The bacterial ribonuclease VapC poses a problem of mixed chemistry: a binder must cover exposed nonpolar side chains, satisfy bare stretches of backbone and accommodate a cluster of acids, all with one small fold. Here that fold is a three-helix minibinder of 63 residues. The structures are modeled, so every effect on binding should be read as a prediction rather than a measurement.

Target sequence: MILLDTSVWINLFKRNTHFMLKEENLPVVVTCPIVIQEVLQGIKDDHTHSKIRTSMTSFPCLDVNIPLERFIQAAALYRLARKKGLTIRSSSDCLIAAIAIHHAVPVMHIDRDFDILSKISALEILKKF

Starting binder: MSKLYKKFAEVWNHVHDVSPEEIEKHWKGPLELYRIIVGEGSGEEVEFDEEYLEEFRRRRRRR

In silico complex, binder last:
Amino acid sequence: MILLDTSVWINLFKRNTHFMLKEENLPVVVTCPIVIQEVLQGIKDDHTHSKIRTSMTSFPCLDVNIPLERFIQAAALYRLARKKGLTIRSSSDCLIAAIAIHHAVPVMHIDRDFDILSKISALEILKKF
Amino acid sequence: MSKLYKKFAEVWNHVHDVSPEEIEKHWKGPLELYRIIVGEGSGEEVEFDEEYLEEFRRRRRRR
Repeated sequence: MILLDTSVWINLFKRNTHFMLKEENLPVVVTCPIVIQEVLQGIKDDHTHSKIRTSMTSFPCLDVNIPLERFIQAAALYRLARKKGLTIRSSSDCLIAAIAIHHAVPVMHIDRDFDILSKISALEILKKF
Repeated sequence: MSKLYKKFAEVWNHVHDVSPEEIEKHWKGPLELYRIIVGEGSGEEVEFDEEYLEEFRRRRRRR
């Protein structure tokens, strides 16, 4: 399983060549609620939004109902980074990381926050498919 | 194709613990999304709000 961060979804939808999604990769792609929210928030056209909402929610979704414990774990990640003098820009990245760690699923990303979090936690990262 | 479906069903059931009927309902969604990404069919390009993208990149780019 691979959890695609919002930055990866945006890159794929804009058809940038940084990531090469192949049909055989589809079965191992998973989502989480925060990633779905962030992607949908950015879509300009209502018709496109409805279409992407339907297709993205057809992927497996980690923590479809996020328990309080995940938020607490995310806060702990943020606090640990600060103790080590590292800056996390997005609190949502800590939550995505906490979900990924809990389910033992690597995150694919284009985001310095996840590189930082991987150095201070059990978070696994993937740079490409 | 049945190989991809079987793998999708394994992952979906692991994550959601749902019936075979639920899994089959969801499999077409990932294929349709893939077609959108690669530009097959009438594949409209997904347009994002540029102000949203700029704010999104700014938060993740700065130290």

Each trial alters the incumbent, the best design so far, and is judged against it. Substitutions always refer to the binder.

Trial 1, F8M/V11Y/L33Y/F48M, is disfavored by the calculation. In the incumbent, Phe8 and Val11 of the first helix meet target Pro27, Met1 and Pro60, while Leu33 and Phe48 flank target Phe13. The variant cannot be placed reliably on the target, so its contacts are unknown and no single substitution can be blamed.

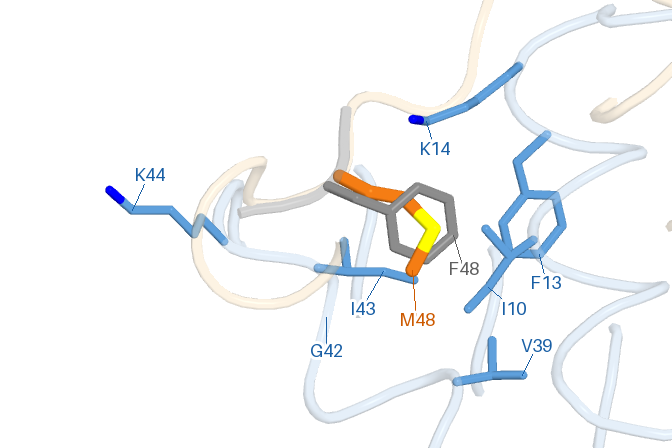
F48M near target Ile10, Phe13 and Ile43, with the old side chain gray, the new one orange and target residues blue. Here and below, any dashes link polar atoms that lie close in one sampled model; the discussion ignores those that don't recur across predictions.

Trial 2, V11L/Y34R, leaves predicted binding about the same. Leu11 keeps target Met1 and Pro60 and extends to Pro27, Val28 and Val30. In the second helix, Arg34 replaces tyrosine's packing against target Leu21 with a hydrogen bond to its backbone. Losses elsewhere, including binder Leu4's contact with target Glu23 and Glu24, may offset the gains. Neither substitution is kept.

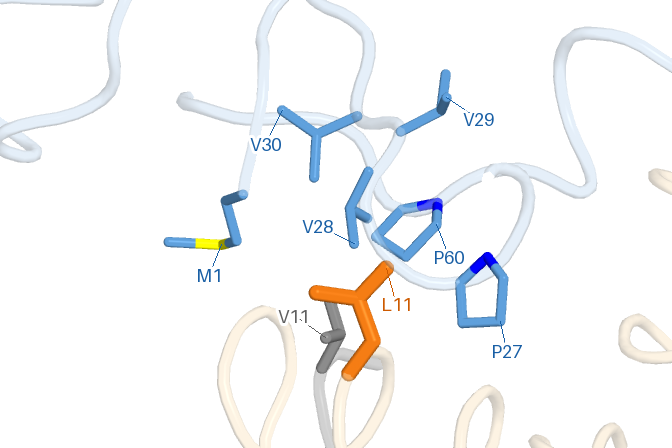
V11L among target Met1, Pro27, Val28, Val30 and Pro60.

In trial 3, L4H/Y34M/R60Y/R62D is predicted to be tolerated, without gain. Arg60, in the third helix, forms salt bridges with target Asp5, Glu38, Asp93 and Asp111; tyrosine gives these up to lie against Ser7 and Asp111. New bridges, from binder Asp62 to target Arg89 and binder Arg59 to target Asp93, may compensate. His4 loses target Pro27, and Met34 loses Glu23. The incumbent stays.

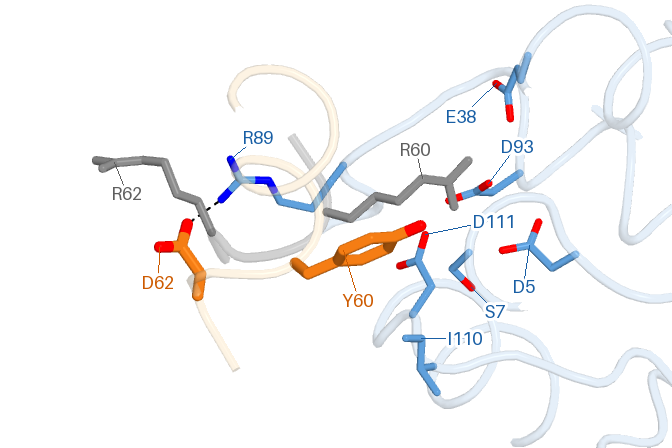
R60Y/R62D beside target Asp5, Glu38, Arg89, Asp93 and Asp111.

Trial 4, Y52W, is predicted to improve binding. Tyr52, in the third helix, hydrogen-bonds to target Gln41 and the backbone of Glu38. Tryptophan surrenders those bonds but spreads over Ile10 and Glu38 as well as Gln41 and Gly42. The broader ring probably buries enough surface to outweigh polar bonds that water could also supply. Y52W is carried forward.

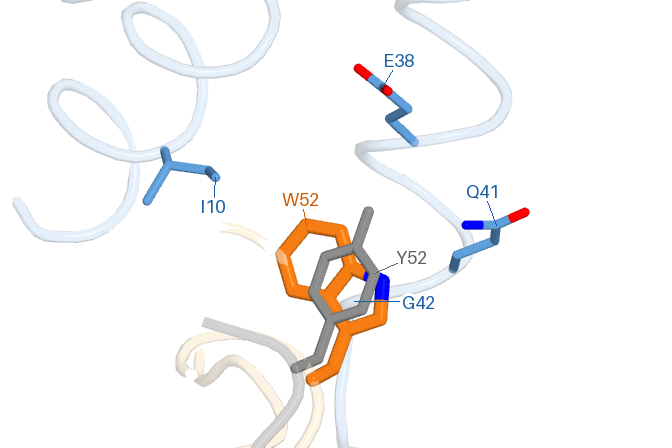
Y52W with target Ile10, Glu38, Gln41 and Gly42.

Trial 5 makes V38A, and the variant is predicted to bind more weakly. Neither side chain has a lasting contact with the target, so the interface offers no explanation. Valine may support the binder's own fold from the second helix, and it is retained.

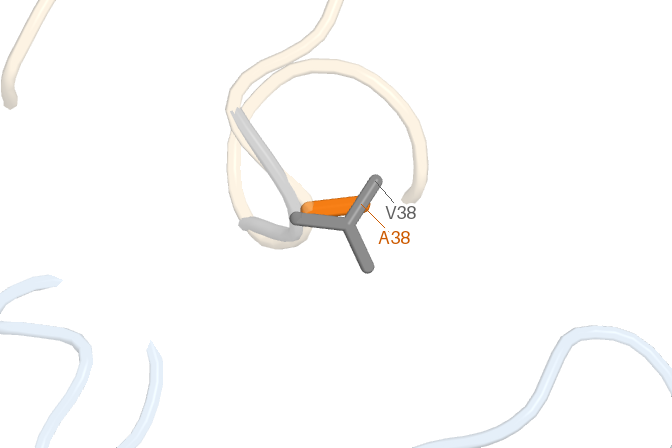
V38A, with no target residue near enough to draw.

Trial 6, E32R/E45K/V46I/F56I, is predicted to be severely damaging. Arg32 loses glutamate's salt bridge to target Lys51. Ile56 keeps target Ile10 but no longer reaches Thr6 and Ser7 as the phenyl ring does. Ile46 preserves valine's partners, and Lys45 remains peripheral. The lost charge pair and reduced coverage are plausible causes, though neither is isolated, and the set is discarded.

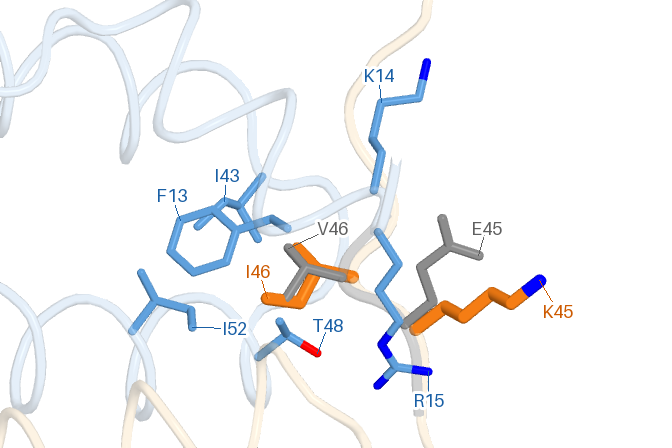
V46I/E45K near target Phe13, Arg15, Ile43, Thr48 and Ile52.

In trial 7, K7S is predicted to impair binding. Lys7 rests against target Pro27 and Val28, whereas serine reaches only Pro27, and the neighboring binder Phe8 loses that proline. Lysine's long hydrocarbon stem seems to serve as packing material here, so it stays.

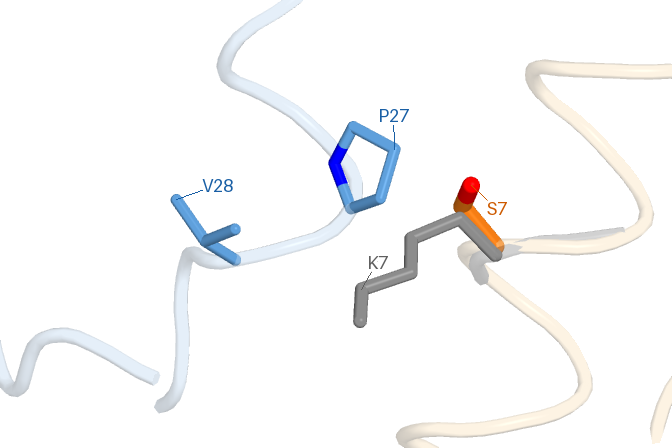
K7S beside target Pro27 and Val28.

Trial 8 combines L33Y/D49E/L53F/R62F, which the calculation disfavors. Tyr33 retains target Trp9, Phe13 and Phe59 but trades Ser55 and Met56 for Leu21. Glu49 adds contact with target Lys44, Phe53 with Lys14, and Phe62 with Ser7 and Ile110, yet the added contacts bring no net benefit. A hydroxyl may suit the aromatic patch poorly, although L33Y, as in trial 1, is not tested alone. The incumbent stands.

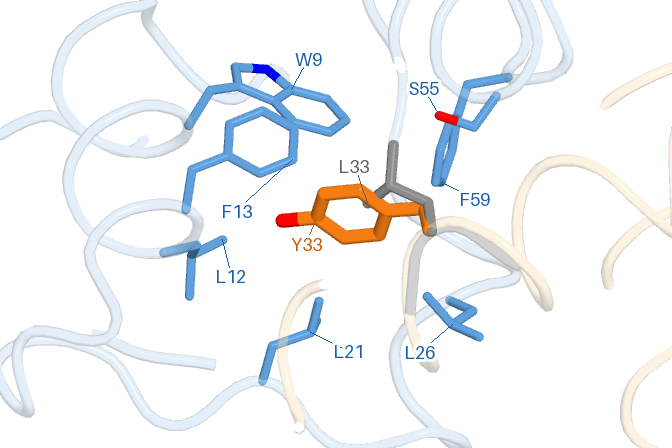
L33Y among target Trp9, Phe13, Leu21, Ser55 and Phe59.

Trial 9, F8W, yields a design predicted to bind more weakly. Both rings lie against target Pro27, and the contacts do not explain the difference. Unlike the tryptophan at binder position 52, this one finds no new partner for its extra bulk. Phe8 remains.

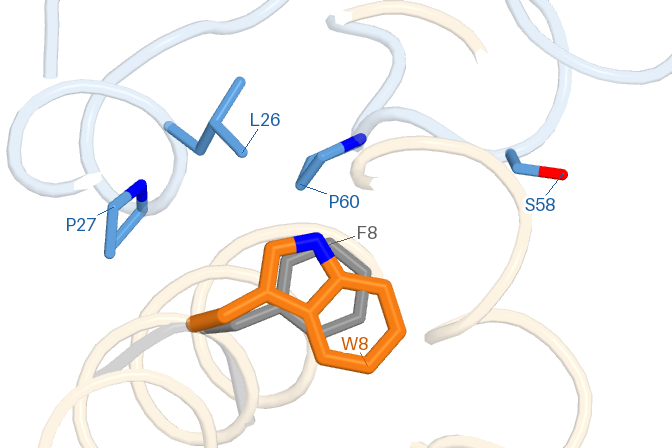
F8W near target Leu26, Pro27, Ser58 and Pro60.

Trial 10, R60K/R61G, is neutral in the calculation. Lys60 maintains salt bridges to target Glu38 and Asp93 while losing those to Asp5 and Asp111, which suggests that a positive charge need not engage the whole cluster. Position 61 only grazes the target with either residue. The pair is not adopted.

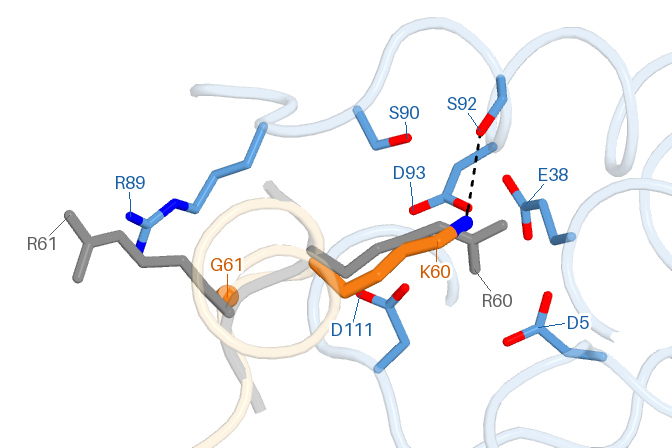
R60K/R61G with target Asp5, Glu38, Arg89, Asp93 and Asp111.

In trial 11, P30V/E45P is predicted to be advantageous. Val30 keeps target Ser58 and Phe59 and adds Leu26, while restoring a backbone NH to the second helix. Pro45 settles against target Lys14 and Arg15, which glutamate only brushes, and may stiffen its loop. Either could account for the gain, which comes despite reduced packing around target Pro60 and Cys61. Both join the incumbent.

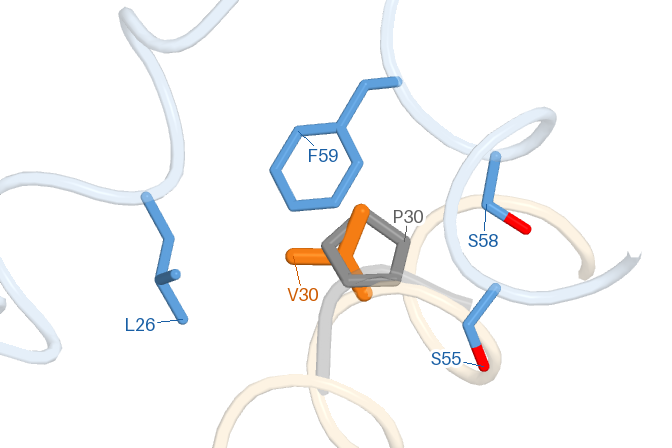
P30V beside target Leu26, Ser58 and Phe59.

Trial 12, W12Y/H16N/G29N/Y34F, is favored by the calculation. Tyr12 preserves tryptophan's packing and its hydrogen bond to the backbone of target Ser58, and adds one to that of Phe59. Asn29 hydrogen-bonds to Ser58, which glycine scarcely reaches, and binder His26 now does so too. Asn16 keeps the bond to the target's Cys61 backbone, while Phe34 retains its packing but loses the bond to the Glu23 backbone. The richer network around Ser58 is a likely cause, though credit belongs to the set, which is carried forward whole.

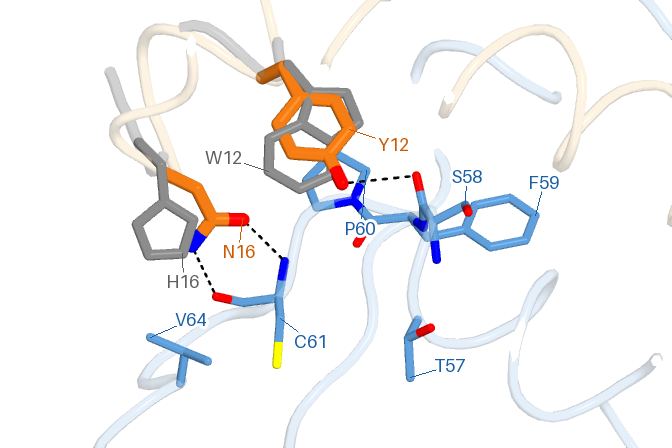
W12Y/H16N along target Ser58, Phe59, Pro60 and Cys61.

Trial 13 takes R60K alone, and predicted binding is essentially unchanged. Lysine now pairs with target Asp93 and Asp111, leaving Asp5 and Glu38, and its backbone hydrogen-bonds to Arg89. As in trial 10, either cation appears to serve. The incumbent keeps arginine.

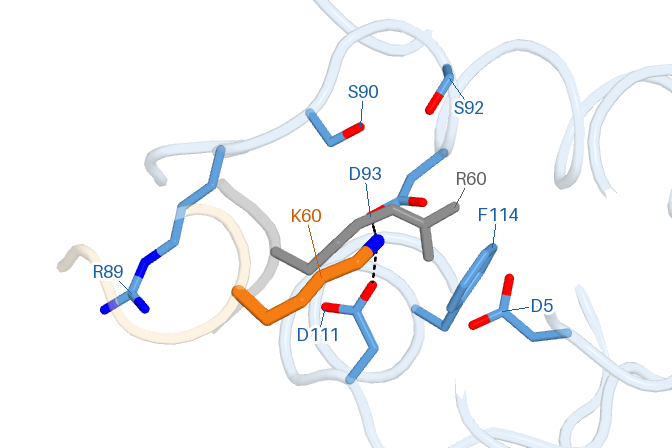
R60K near target Asp5, Arg89, Asp93 and Asp111.

Trial 14, E54D, is predicted to be tolerated but brings no advantage and is dropped. This third-helix position has no persistent target partner before or after, and shortening the side chain preserves its charge.

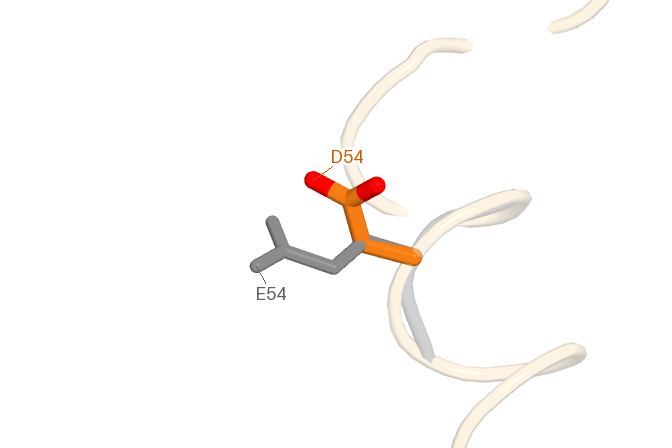
E54D, with no target residue within drawing range.

In trial 15, I37V/R61G makes no appreciable difference to the prediction. Val37 holds target Leu12 and Phe13 but falls short of Leu21, and position 61 stays marginal. Binder Leu33 gains target Met56 and binder Arg59 bridges to target Glu38, perhaps balancing the loss. The incumbent is unchanged.

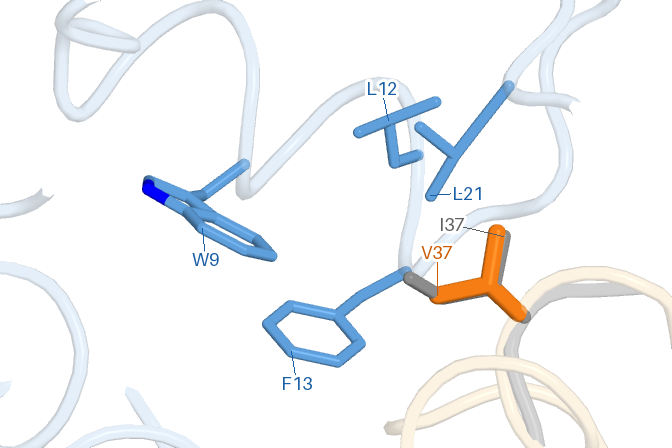
I37V among target Trp9, Leu12, Phe13 and Leu21.

Trial 16, V30W/L31R, is predicted to impair binding greatly. Trp30 reaches target Pro27 and bonds to the backbone of Leu26 but leaves Ser58, while Arg31 nearly loses target Glu23. Binder Tyr12 also loses its bond to target Ser58, and Phe8 its contact with Pro27. The indole may displace neighbors in a space that accommodates valine, although arginine could share the blame. Both are rejected.

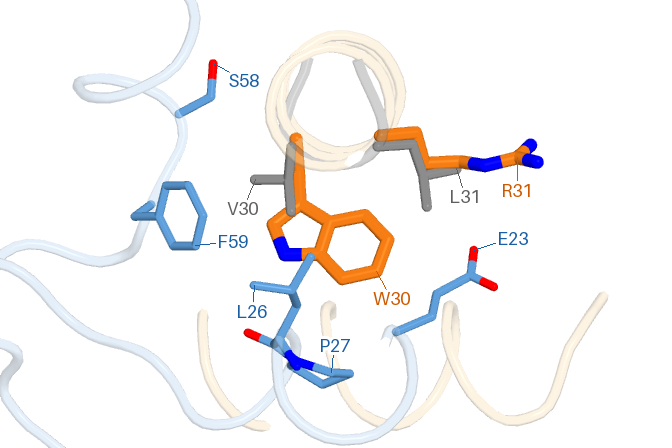
V30W/L31R with target Glu23, Leu26, Pro27, Ser58 and Phe59.

Trial 17, F34Y/F48I, comes out about level in the calculation. Tyr34 regains its hydrogen bond to the backbone of target Glu23. Ile48 touches only target Phe13, where phenylalanine also covers Ile10, Lys14, Gly42 and Ile43. New interactions, including a salt bridge from binder Glu50 to target Lys14, may make up for that retreat. Neither substitution is retained.

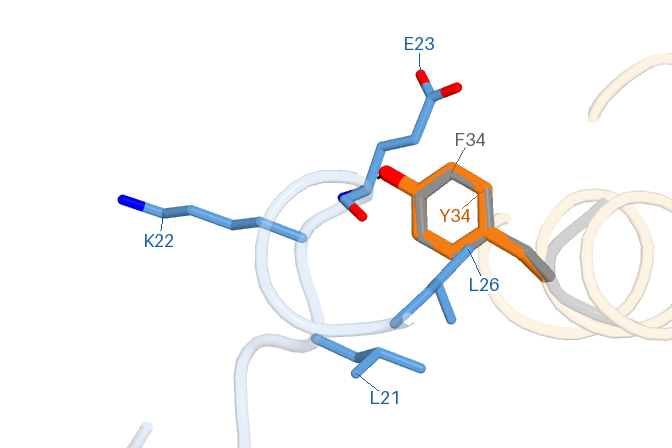
F34Y beside target Leu21, Lys22, Glu23 and Leu26.

Trial 18 isolates R61G, which is predicted to be neutral. Arginine merely skims target Ile110, and glycine skims Arg89 and Asp111, while binder Arg59 gains a bridge to target Glu38. The side chain at position 61 seems dispensable, but without a gain the incumbent stays.

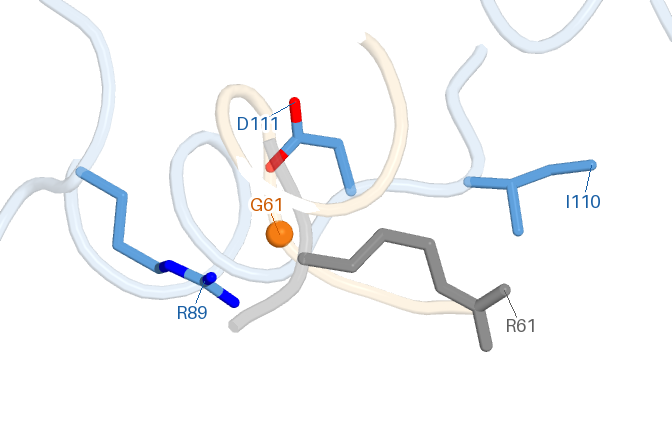
R61G near target Arg89, Ile110 and Asp111.

Trial 19, F8L/V15I, is strongly disfavored by the calculation. Leu8 keeps target Pro27 and adds Pro60. Ile15 keeps target Leu62 but exchanges Pro60 and Cys61 for Met1, and binder Tyr12 no longer rests against target Ser58. These seemingly conservative substitutions may together shift how the first helix sits, and they are discarded.

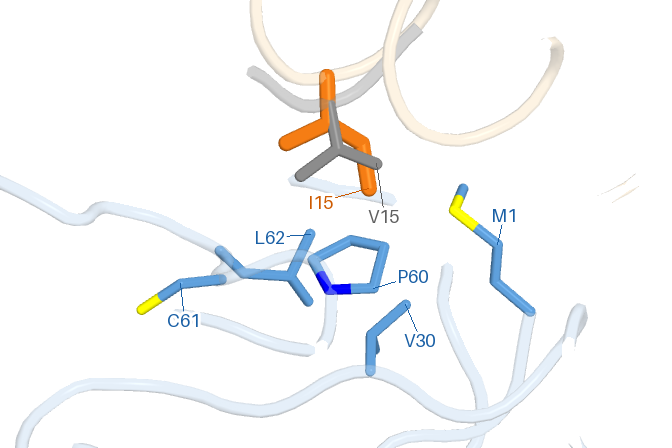
V15I among target Met1, Pro60, Cys61 and Leu62.

The best design is the incumbent from trial 12, which carries W12Y/H16N/G29N/P30V/Y34F/E45P/Y52W and is predicted to bind far more tightly than the starting binder.

Final sequence: MSKLYKKFAEVYNHVNDVSPEEIEKHWKNVLELFRIIVGEGSGEPVEFDEEWLEEFRRRRRRR

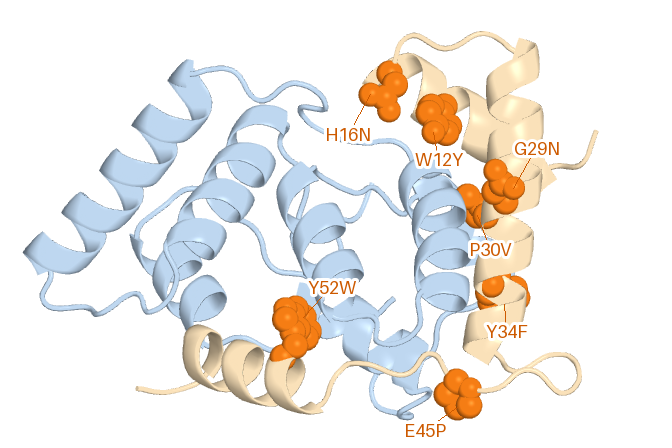
The whole final complex, with the target pale blue, the binder pale orange and side chains that differ from the start as orange spheres.

Against VapC, the predictions favor closely fitted nonpolar side chains bordered by hydrogen bonds. In the binder's first helix, they favor a long Lys7 and Phe8 against target Pro27, with Val15 by target Pro60. In the second, modestly sized Val30 and Leu33 sit by target Phe59, while position 34 accepts several side chains. Around the target's Ser58 to Cys61 stretch, the favored set is polar: binder Tyr12, Asn16, His26 and Asn29.

The binder's long loop carries Pro45, Val46 and Phe48 and pairs its backbone with the target's. In the third helix, a broad Trp52 over target Ile10 and Gly42 is the only predicted gain traced to one substitution. Phe56 covers the adjacent surface, arginine or lysine at position 60 suits the acidic cluster, and positions 54 and 61 tolerate the changes tried.

The calculations argue against shortening binder Lys7 or Val38 and against enlarging Phe8. With less certainty, because the evidence comes from combinations, they also discourage tryptophan at 30, tyrosine at 33, reshaping positions 8 and 15 together, reversing the charge of Glu32 and removing the ring of Phe56.